# Antibody substitutions against a HicB family antitoxin

The binder, an antibody Fv, covers a helix rich in arginine and lysine, a hydrophobic patch further along that helix, and the neighbouring strands and loops. The target is a HicB family antitoxin from a type II toxin-antitoxin system. All structures and binding effects here are computed, not measured.

Target sequence: MKFTIIIEEGEDGYLLSEVVELSGCRSQAKSYEELIRRTRKAILVYLEAEKPQRLTRFVGIRQIDVEA

Starting binder: VH: EVQLVESGGGLVQPGGSLRLSCAASGFTLSTYYIHWVRQAPGKGLEWVAYIDPEDGETSYADSVKGRFTISADTSKNTAYLQMNSLRAEDTAVYYCARELIGVYEYSSYALDYWGQGTLVTVSS VL: DIQMTQSPSSLSASVGDRVTITCRASQSISNFLAWYQQKPGKAPKLLIYSASTLQSGVPSRFSGSRSGTDFTLTISSLQPEDFATYYCQQGYNTDIWTFGQGTKVEIK

Predicted starting complex, target first:
């Protein structure tokens, strides 16, 4: 199965991940390589307890500018 | 039910070796990080090492580097701690513990299940 | 290494008391702080992780908080089963974890 991961950097320099297809499935780590390993483990733990909640097909992620 | 059971402790002379086992049940070993934590009699907790059983990644406390080796056999759902060149200060109860894998929070780096420990005594 | 300093080293309290234990980190560790309870002859038990998140099955009288590098474990109304030694632990340095020296909570 394939999963889509959004990666951000937190204020303390830790990298943060969230799995798009699995609501609330999150991880953090000091490095990209460690983050991917930890995210794989979190996905496996999540799937032991719950089914994937999304029935939609992934098509992309975009950033847009909004003047507020 | 998640369980961790340590074995292999005992009495050994300084300079000797022991191998500890940590048999896991109720979860797949390779899904988690496994740690060893020790406690000298009447003292506090001291972290020793961890392993990711999936790919063999490890880290060790400075006090045991070069002498201790953590390993895992995923086919037996068991982790190990090989202790060489033992010293009197290695005398402790050795616990194996599972690292929590957080699901709904950016939570990790804590040990949610522990074995009951195995005593290692290093004495002349 | 990141040093974790607990205070007090021990305390005496009565059933029903509000008990507060403090752990100070030698540097910023974000929220990567856990609290454990250990009774004599038993393995430690995880109480709180990520500074303030209660582990499943732990009574709600336990709570954790953070102010900068100071972390606090609070027991709102001490029960007989809460007499134990409590440890804090940092996991911010994933290569070397460290524990505080422990705080023994005794019956008064």
């Amino acid at each position: 199965m394939k999963f889509t991961i959004i990666i951000e950097e937190g204020e303390d320099g830790y990298l943060l991940s969230e799995v798009v297809e699995l609501s609330g499935c999150r991880s953090q780590a000091k490095s990209y390589e460690e983050l991917i390993r930890r995210t794989r483990k979190a996905i496996l733990v999540y799937l032991e307890a719950e089914k994937p909640q999304r029935l939609t097909r992934f098509v992309g992620i975009r950033q847009i500018d909004v003047e507020a | 039910e998640v369980q961790l059971v340590e074995s292999g402790g005992g009495l050994v002379q300084p300079g000797g070796s022991l191998r500890l086992s940590c048999a896991a049940s109720g979860f797949t070993l390779s899904t988690y990080y496994i740690h060893w934590v020790r406690q000298a009699p009447g003292k506090g907790l001291e972290w020793v090492a961890y392993i990711d059983p999936e790919d063999g990644e490890t880290s060790y406390a400075d006090s045991v580097k070069g002498r201790f080796t953590i390993s895992a056999d995923t086919s037996k759902n068991t982790a190990y701690l090989q202790m060489n060149s033992l010293r009197a200060e290695d005398t402790a109860v050795y616990y194996c513990a599972r690292e929590l894998i957080g699901v709904y929070e950016y939570s990790s780096y804590a040990l949610d299940y522990w074995g009951q420990g195995t005593l290692v005594t290093v004495s002349s | 290494d990141i040093q974790m300093t607990q205070s007090p080293s021990s305390l005496s309290a009565s059933v029903g008391d509000r008990v507060t234990i403090t752990c100070r980190a030698s540097q910023s560790i974000s929220n990567f702080l856990a609290w454990y309870q250990q009774k004599p002859g038993k393995a430690p038990k995880l109480l709180i992780y990520s500074a303030s998140t209660l582990q499943s099955g732990v009574p709600s009288r336990f709570s954790g908080s953070r102010s900068g590098t100071d972390f606090t474990l609070t027991i709102s109304s001490l029960q007989p089963e809460d007499f134990a030694t409590y440890y804090c632990q940092q996991g911010y340095n994933t290569d070397i974890w460290t524990f505080g020296q422990g705080t023994k909570v005794e019956i008064k």

HC and LC mark the binder's heavy and light chains, each numbered sequentially; residues without a prefix belong to the target. Each round modifies the parent sequence, the best design so far, and is compared with it.

## Round 1

Problem: HC Y33 packs against R38 and K41. HC Y109 contacts Y14 and hydrogen-bonds to R38 and the Q28 backbone. True or false: HC Y33D with HC Y109F is predicted to cost binding.

Solution: True, and the predicted loss is large. No reliable bound structure emerges, so contacts cannot show which substitution is responsible. The parent stays.

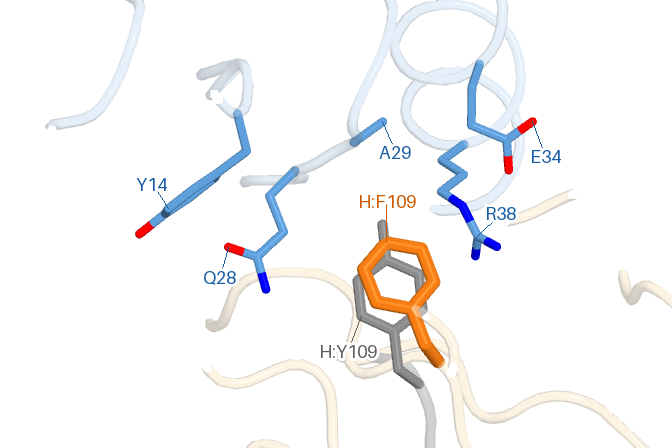
HC Y109F near Y14, Q28 and R38, with the old side chain gray, the new one orange and target residues blue. Each close-up shows one of several predicted models, with close polar atoms joined by dashes; the text counts only contacts that most of the models share.

## Round 2

Problem: HC Y104 touches G24 and Y46 and hydrogen-bonds to E50. LC Y92 rests on Y14, bonding to it through its backbone. Are HC Y104T and LC Y92W likely to make the binder stickier?

Solution: No, binding is likely about unchanged, and the parent stays. HC T104 makes only a backbone hydrogen bond to R26, and HC V103 leaves V45 and Y46. The larger LC W92 adds D12 and K30, perhaps offsetting those losses.

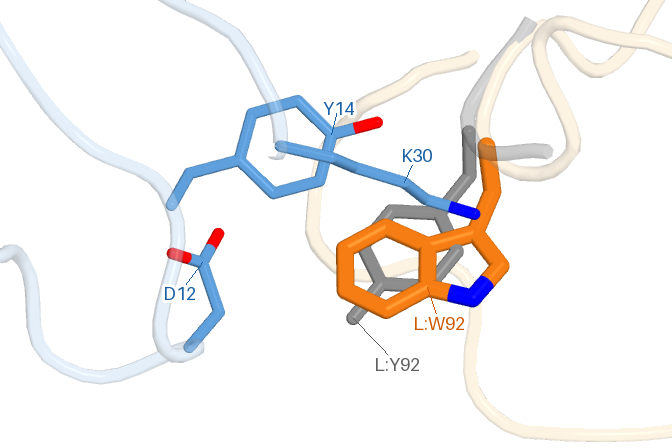
LC Y92W beside D12, Y14 and K30.

## Round 3

Problem: HC Y32 lies against V45, and LC Y92 against Y14. Might the variant with HC Y32R and LC Y92L be expected to bind more poorly?

Solution: Yes, poorer binding is expected, so it is dropped. HC R32 only grazes K41 and V45, while LC L92 still touches Y14 but loses the backbone hydrogen bond. Arginine probably suits neither the hydrophobic valine nor the positive lysine.

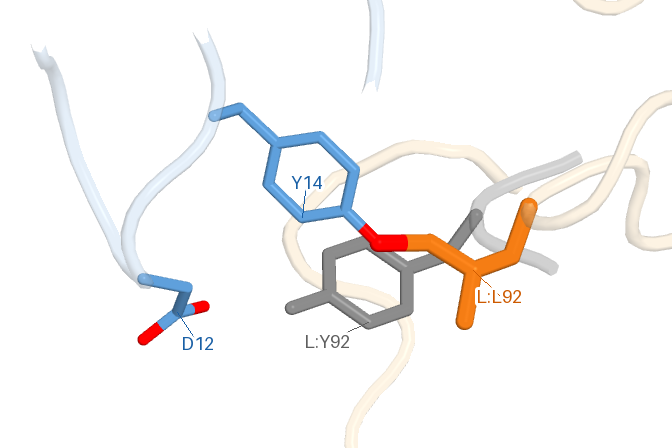
LC Y92L beside D12 and Y14.

## Round 4

Problem: HC Y104 contacts G24, Y46 and E50, while HC E105 merely brushes G24 and R26. Comment on whether HC Y104W with HC E105D favours or disfavours predicted binding.

Solution: It does neither, and the parent stays. HC W104 trades Y46 and E50 for packing on S23 and G24 and a backbone hydrogen bond to G24. HC D105 has no lasting contact. This part of the loop appears accommodating.

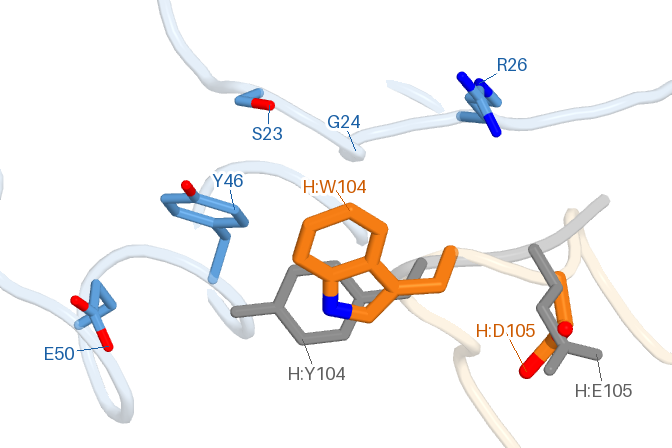
HC Y104W and HC E105D near S23, G24, R26, Y46 and E50.

## Round 5

Problem: HC Y33 contacts R38 and K41. HC V103 touches V45 and Y46 and bonds to the R26 backbone, and LC F32 lies on Y14 and Q28. Is predicted binding gained or reduced with HC Y33D, HC V103I and LC F32S?

Solution: Reduced, so the parent stays. HC D33 forms salt bridges with R37 and K41, and HC I103 adds C25 and A42, but LC S32 scarcely reaches Q28. The new contacts apparently cannot replace two aromatic rings.

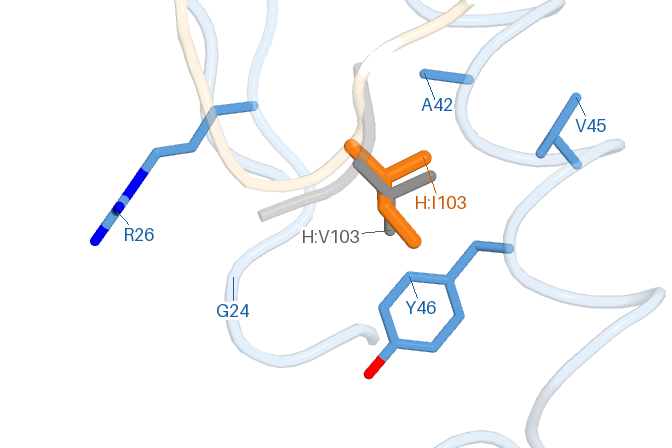
HC V103I near R26, A42, V45 and Y46.

## Round 6

Problem: HC I101 sits against K41, A42 and V45, HC G102 skims R26 and A42, and LC F32 covers Y14 and Q28. Are HC I101F, HC G102F and LC F32Y tolerated without loss of predicted affinity?

Solution: No, predicted affinity falls, and the parent stays. The complex cannot be modelled with confidence. Two new rings may crowd the helix, though no contacts are available to confirm this.

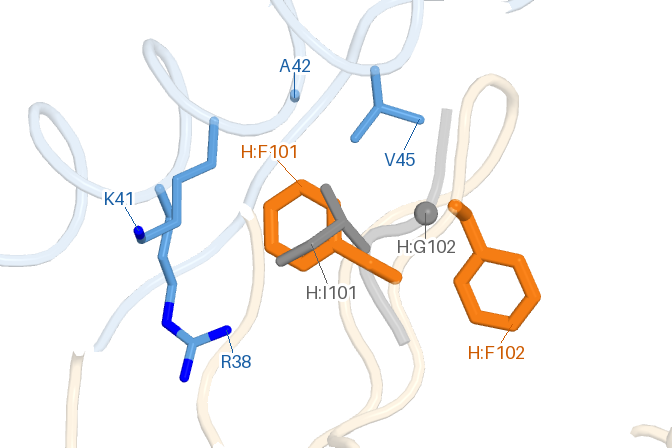
HC I101F and HC G102F near K41, A42 and V45.

## Round 7

Problem: HC E54 forms salt bridges with R40 and K41, and LC S30 hydrogen-bonds to D12. True or false: HC E54Y with LC S30R is predicted to cost binding.

Solution: False; predicted binding improves, and this becomes the parent sequence. HC Y54 packs against R40, while LC R30 contacts D12 and Y14 and forms a salt bridge with D12. A ring can lie along arginine, and a positive charge suits the acidic loop, so either substitution may contribute.

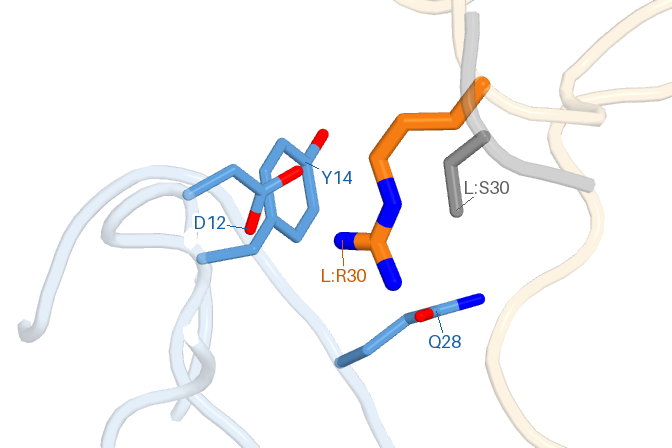
LC S30R beside D12 and Y14.

## Round 8

Problem: HC Y32 touches V45 and bonds to K41 through its backbone. HC Y106 spans L16, R26, S27 and Q28, and LC R30 engages D12 and Y14. Are HC Y32P, HC Y106F and LC R30S likely to make the binder stickier?

Solution: No, likely far less sticky, and the parent stays. HC F106 keeps the same packing, but HC P32 hardly meets K41, and LC S30 offers only a hydrogen bond to D12. Lost V45 packing and the lost salt bridge are plausible causes.

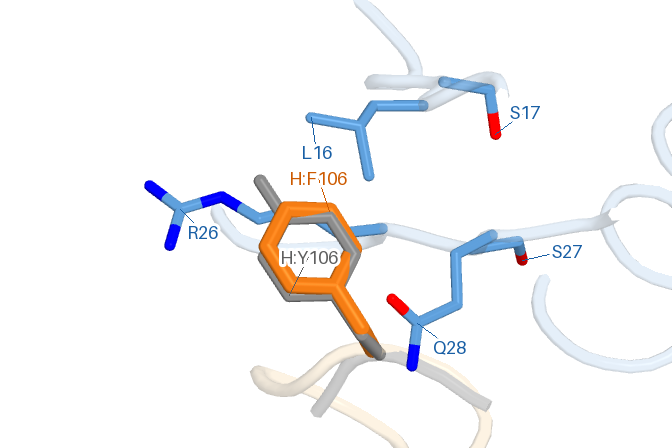
HC Y106F against L16, R26, S27 and Q28.

## Round 9

Problem: HC Y33 rests on R38 and K41, and HC V103 on V45 and Y46. Might the variant with HC Y33D and HC V103I be expected to bind more poorly?

Solution: Yes, weaker binding is expected, so it is set aside. HC I103 touches the same residues as before. HC D33 pairs with R37 and K41, but HC D55 loses R37, and HC S30 and HC Y32 lose their backbone bonds to K41. The added acid may compete with existing partners.

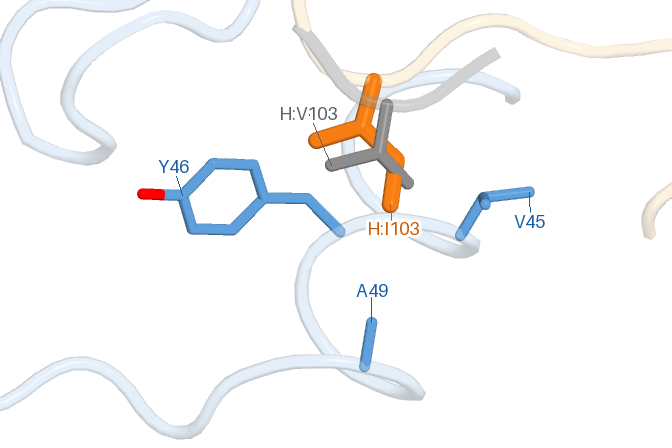
HC V103I beside V45 and Y46.

## Round 10

Problem: HC I101 contacts K41, A42 and V45. HC Y109 packs against Y14 and R38 and hydrogen-bonds to Y14, E34 and the Q28 backbone. LC F32 meets Y14 and Q28. Comment on whether HC I101Y, HC Y109L and LC F32Y favour or disfavour predicted binding.

Solution: They strongly disfavour it, and the parent stays. No dependable complex is obtained. As in round 6, a ring at HC 101 accompanies LC F32Y, so their effects cannot be separated.

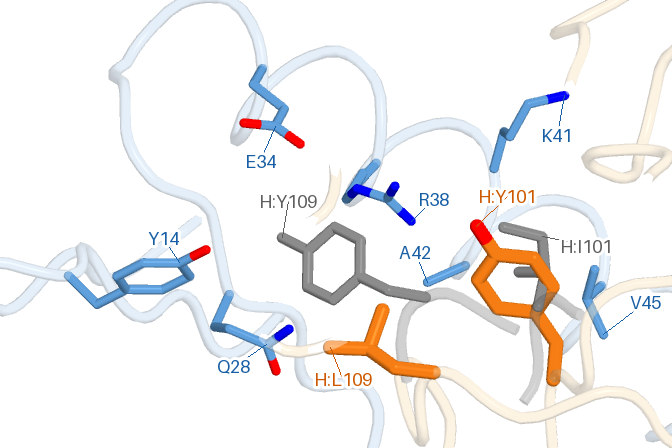
HC I101Y and HC Y109L near Y14, R38, K41 and V45.

## Round 11

Problem: HC Y33 packs against R38 and K41, while LC R30 touches Y14 and pairs with D12. Is predicted binding gained or reduced with HC Y33D and LC R30S?

Solution: Greatly reduced, and the parent stays. HC D33 again bridges to R37 and K41, with the same neighbouring losses as in round 9. LC S30 only brushes E11 and D12. The steeper fall here suggests that LC R30 matters.

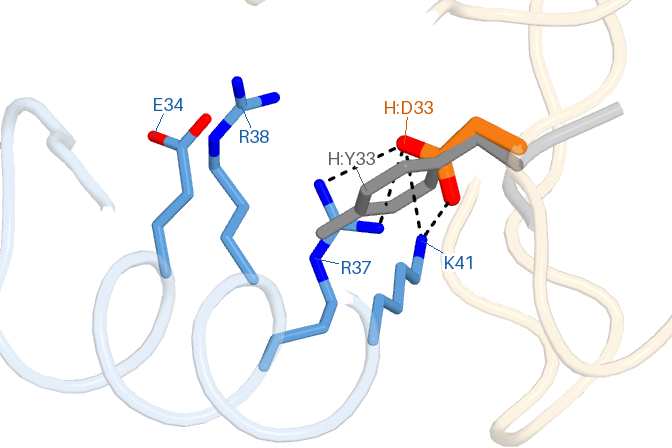
HC Y33D near R37, R38 and K41.

## Round 12

Problem: HC Y54 lies on R40, and HC Y106 on L16, R26, S27 and Q28. HC S107 touches Q28 and R38 and hydrogen-bonds to Q28. Are HC Y54K, HC Y106F and HC S107A tolerated without loss of predicted affinity?

Solution: No, predicted affinity is lost, and the parent stays. HC F106 preserves its packing, but HC K54 leaves R40, possibly repelled by the basic helix. HC A107, lacking a hydroxyl, loses the bond to the Q28 backbone.

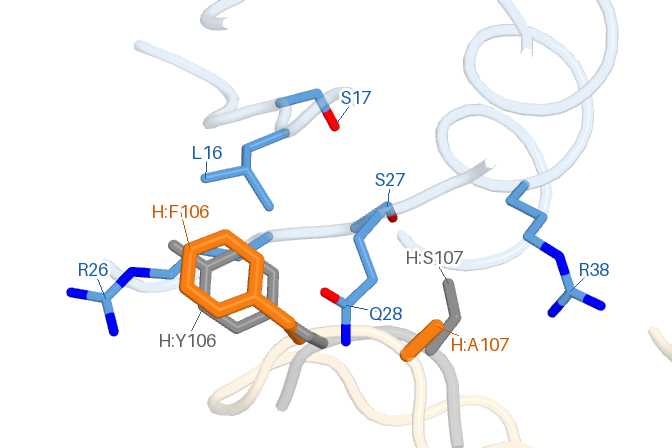
HC Y106F and HC S107A near L16, R26, Q28 and R38.

## Round 13

Problem: HC E57 touches R37, and HC L100 has no lasting target contact. HC Y109 sits between Y14 and R38, hydrogen-bonding to Y14, E34 and the Q28 backbone. True or false: HC E57V, HC L100K and HC Y109F are predicted to cost binding.

Solution: False; predicted binding rises, and this is the new parent sequence. HC V57 still touches R37, HC K100 stays clear of the target, and HC F109 packs against Y14, Q28 and R38. HC Y33 and HC D52 gain packing on R37, although LC R30 loses its D12 salt bridge. The HC 109 hydroxyl seems dispensable, but no single substitution can be credited.

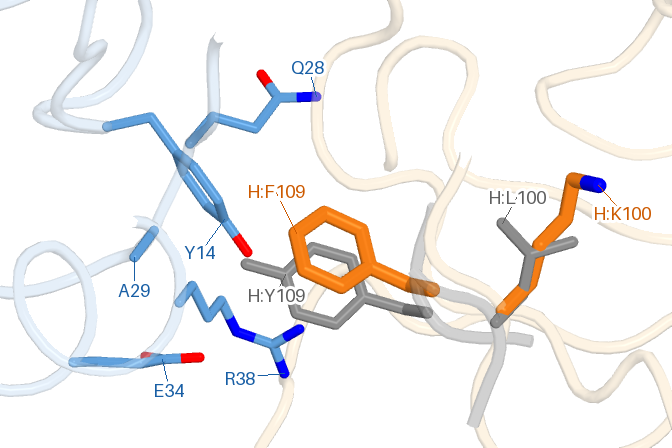
HC Y109F and HC L100K, with Y14, Q28, E34 and R38.

## Round 14

Problem: HC I101 contacts K41 and V45, and HC F109 contacts Y14, Q28 and R38. Are HC I101V and HC F109H likely to make the binder stickier?

Solution: No, likely less sticky, so the parent stays. HC V101 keeps both partners, while HC H109 swaps packing on Q28 for a hydrogen bond to its backbone. Both side chains are smaller and may fill their spaces less well.

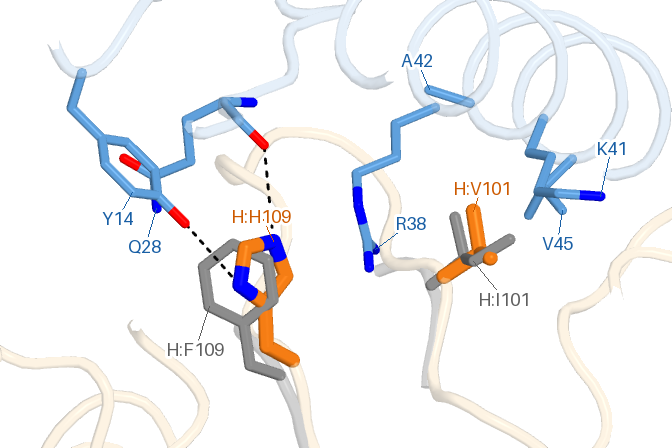
HC F109H and HC I101V near Y14, Q28, R38, K41 and V45.

## Round 15

Problem: HC Y32 rests on V45. LC Y92 engages Y14 and hydrogen-bonds to D12, and LC T94 hydrogen-bonds to E34. Might the variant with HC Y32R, LC Y92F and LC T94I be expected to bind more poorly?

Solution: Yes, much poorer binding is expected, and the parent stays. HC R32 again makes only glancing contact. LC F92 retains Y14 but loses D12, LC I94 scarcely meets E34, and LC R30 loses a salt bridge with E11. Removing hydroxyls from beside these acids probably adds to the cost.

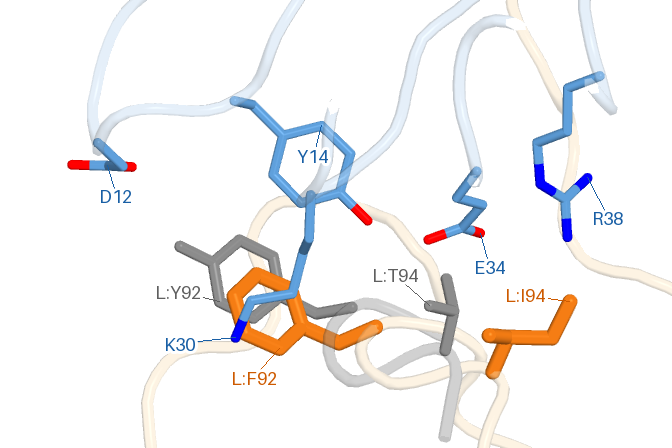
LC Y92F and LC T94I near D12, Y14 and E34.

## Round 16

Problem: HC Y54 lies against R40, HC S107 hydrogen-bonds to Q28, and HC F109 touches Y14, Q28 and R38. Comment on whether HC Y54V, HC S107F and HC F109L favour or disfavour predicted binding.

Solution: They disfavour it greatly, and the parent stays. HC V54 leaves R40, HC F107 touches Q28 without hydrogen bonds, and HC L109 only skims Y14 and R38. The aliphatic replacements seem unable to cover what the rings did.

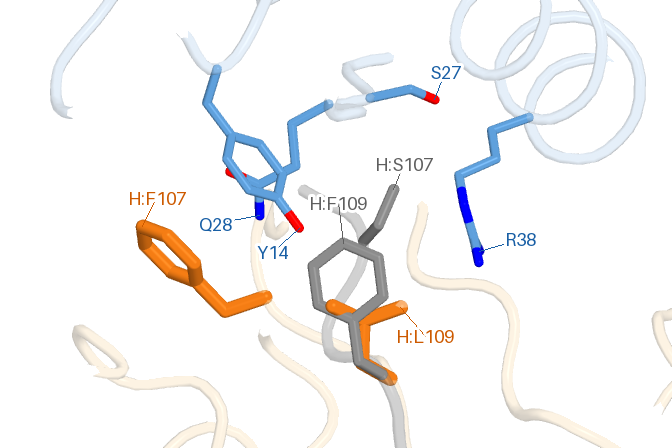
HC F109L and HC S107F near Y14, Q28 and R38.

## Round 17

Problem: HC Y33 contacts R37, R38 and K41. HC Y104 touches G24 and Y46 and hydrogen-bonds to E50, and HC S107 bonds to Q28. Is predicted binding gained or reduced with HC Y33D, HC Y104H and HC S107L?

Solution: Sharply reduced, and the parent stays. HC H104 retains Y46 and E50. HC D33 pairs with R37 and K41 while HC D55 loses R37, and HC L107 loses the bond to the Q28 backbone. Since HC 104 has tolerated change, the other two substitutions are likelier causes.

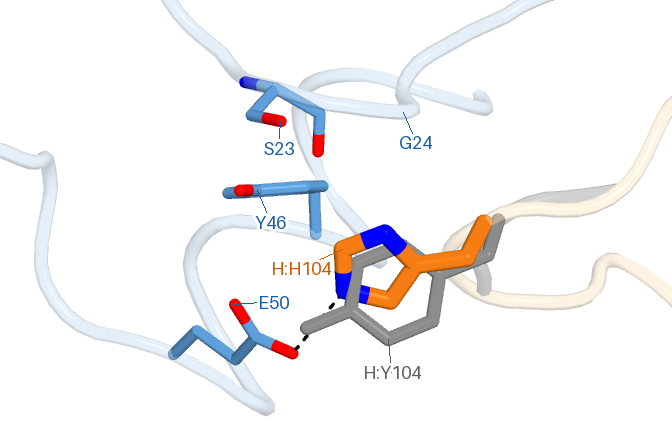
HC Y104H near S23, G24, Y46 and E50.

## The final design

The best design comes from round 13 and carries HC E54Y, HC E57V, HC L100K, HC Y109F and LC S30R. It is predicted to bind far better than the starting binder, with a confidently modelled interface.

Final sequence: VH: EVQLVESGGGLVQPGGSLRLSCAASGFTLSTYYIHWVRQAPGKGLEWVAYIDPYDGVTSYADSVKGRFTISADTSKNTAYLQMNSLRAEDTAVYYCAREKIGVYEYSSFALDYWGQGTLVTVSS VL: DIQMTQSPSSLSASVGDRVTITCRASQSIRNFLAWYQQKPGKAPKLLIYSASTLQSGVPSRFSGSRSGTDFTLTISSLQPEDFATYYCQQGYNTDIWTFGQGTKVEIK

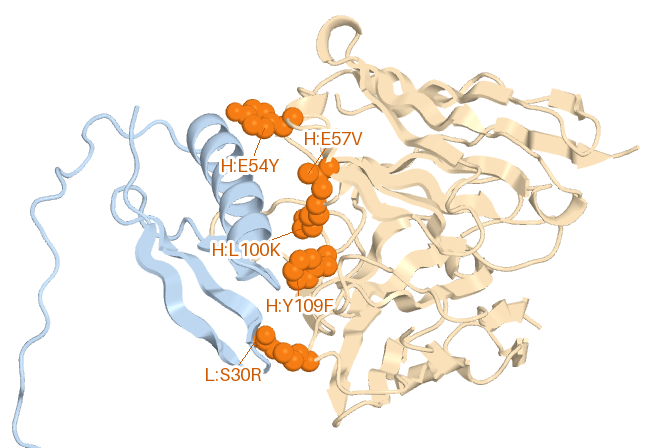
The final complex, with the target pale blue, the binder pale orange and side chains that differ from the start as orange spheres.

## What the predictions favour

Most substitutions are tested in groups, so these preferences are inferences. Along the basic helix, the predictions favour rings at HC 33 and HC 54 lying against R37, R38, R40 and K41, with charge supplied by HC D52, HC D55 and HC E99. The hydrophobic patch at V45 and Y46 suits HC Y32, HC I101 and HC V103.

Around Y14 and Q28, the predictions favour phenylalanine at HC 109 and LC 32, with a small serine at HC 107. HC Y106 covers the adjacent strands. The acidic E11, D12 and E34 suit arginine at LC 30 and hydroxyls at LC 92 and LC 94, while HC 104 is comparatively permissive.

Avoid aspartate at HC 33: every variant carrying it is predicted to bind worse, even when new salt bridges form. The predictions also discourage positive charge at HC 32 or HC 54, rings at HC 101, leucine at HC 109 and bulky replacements for HC S107.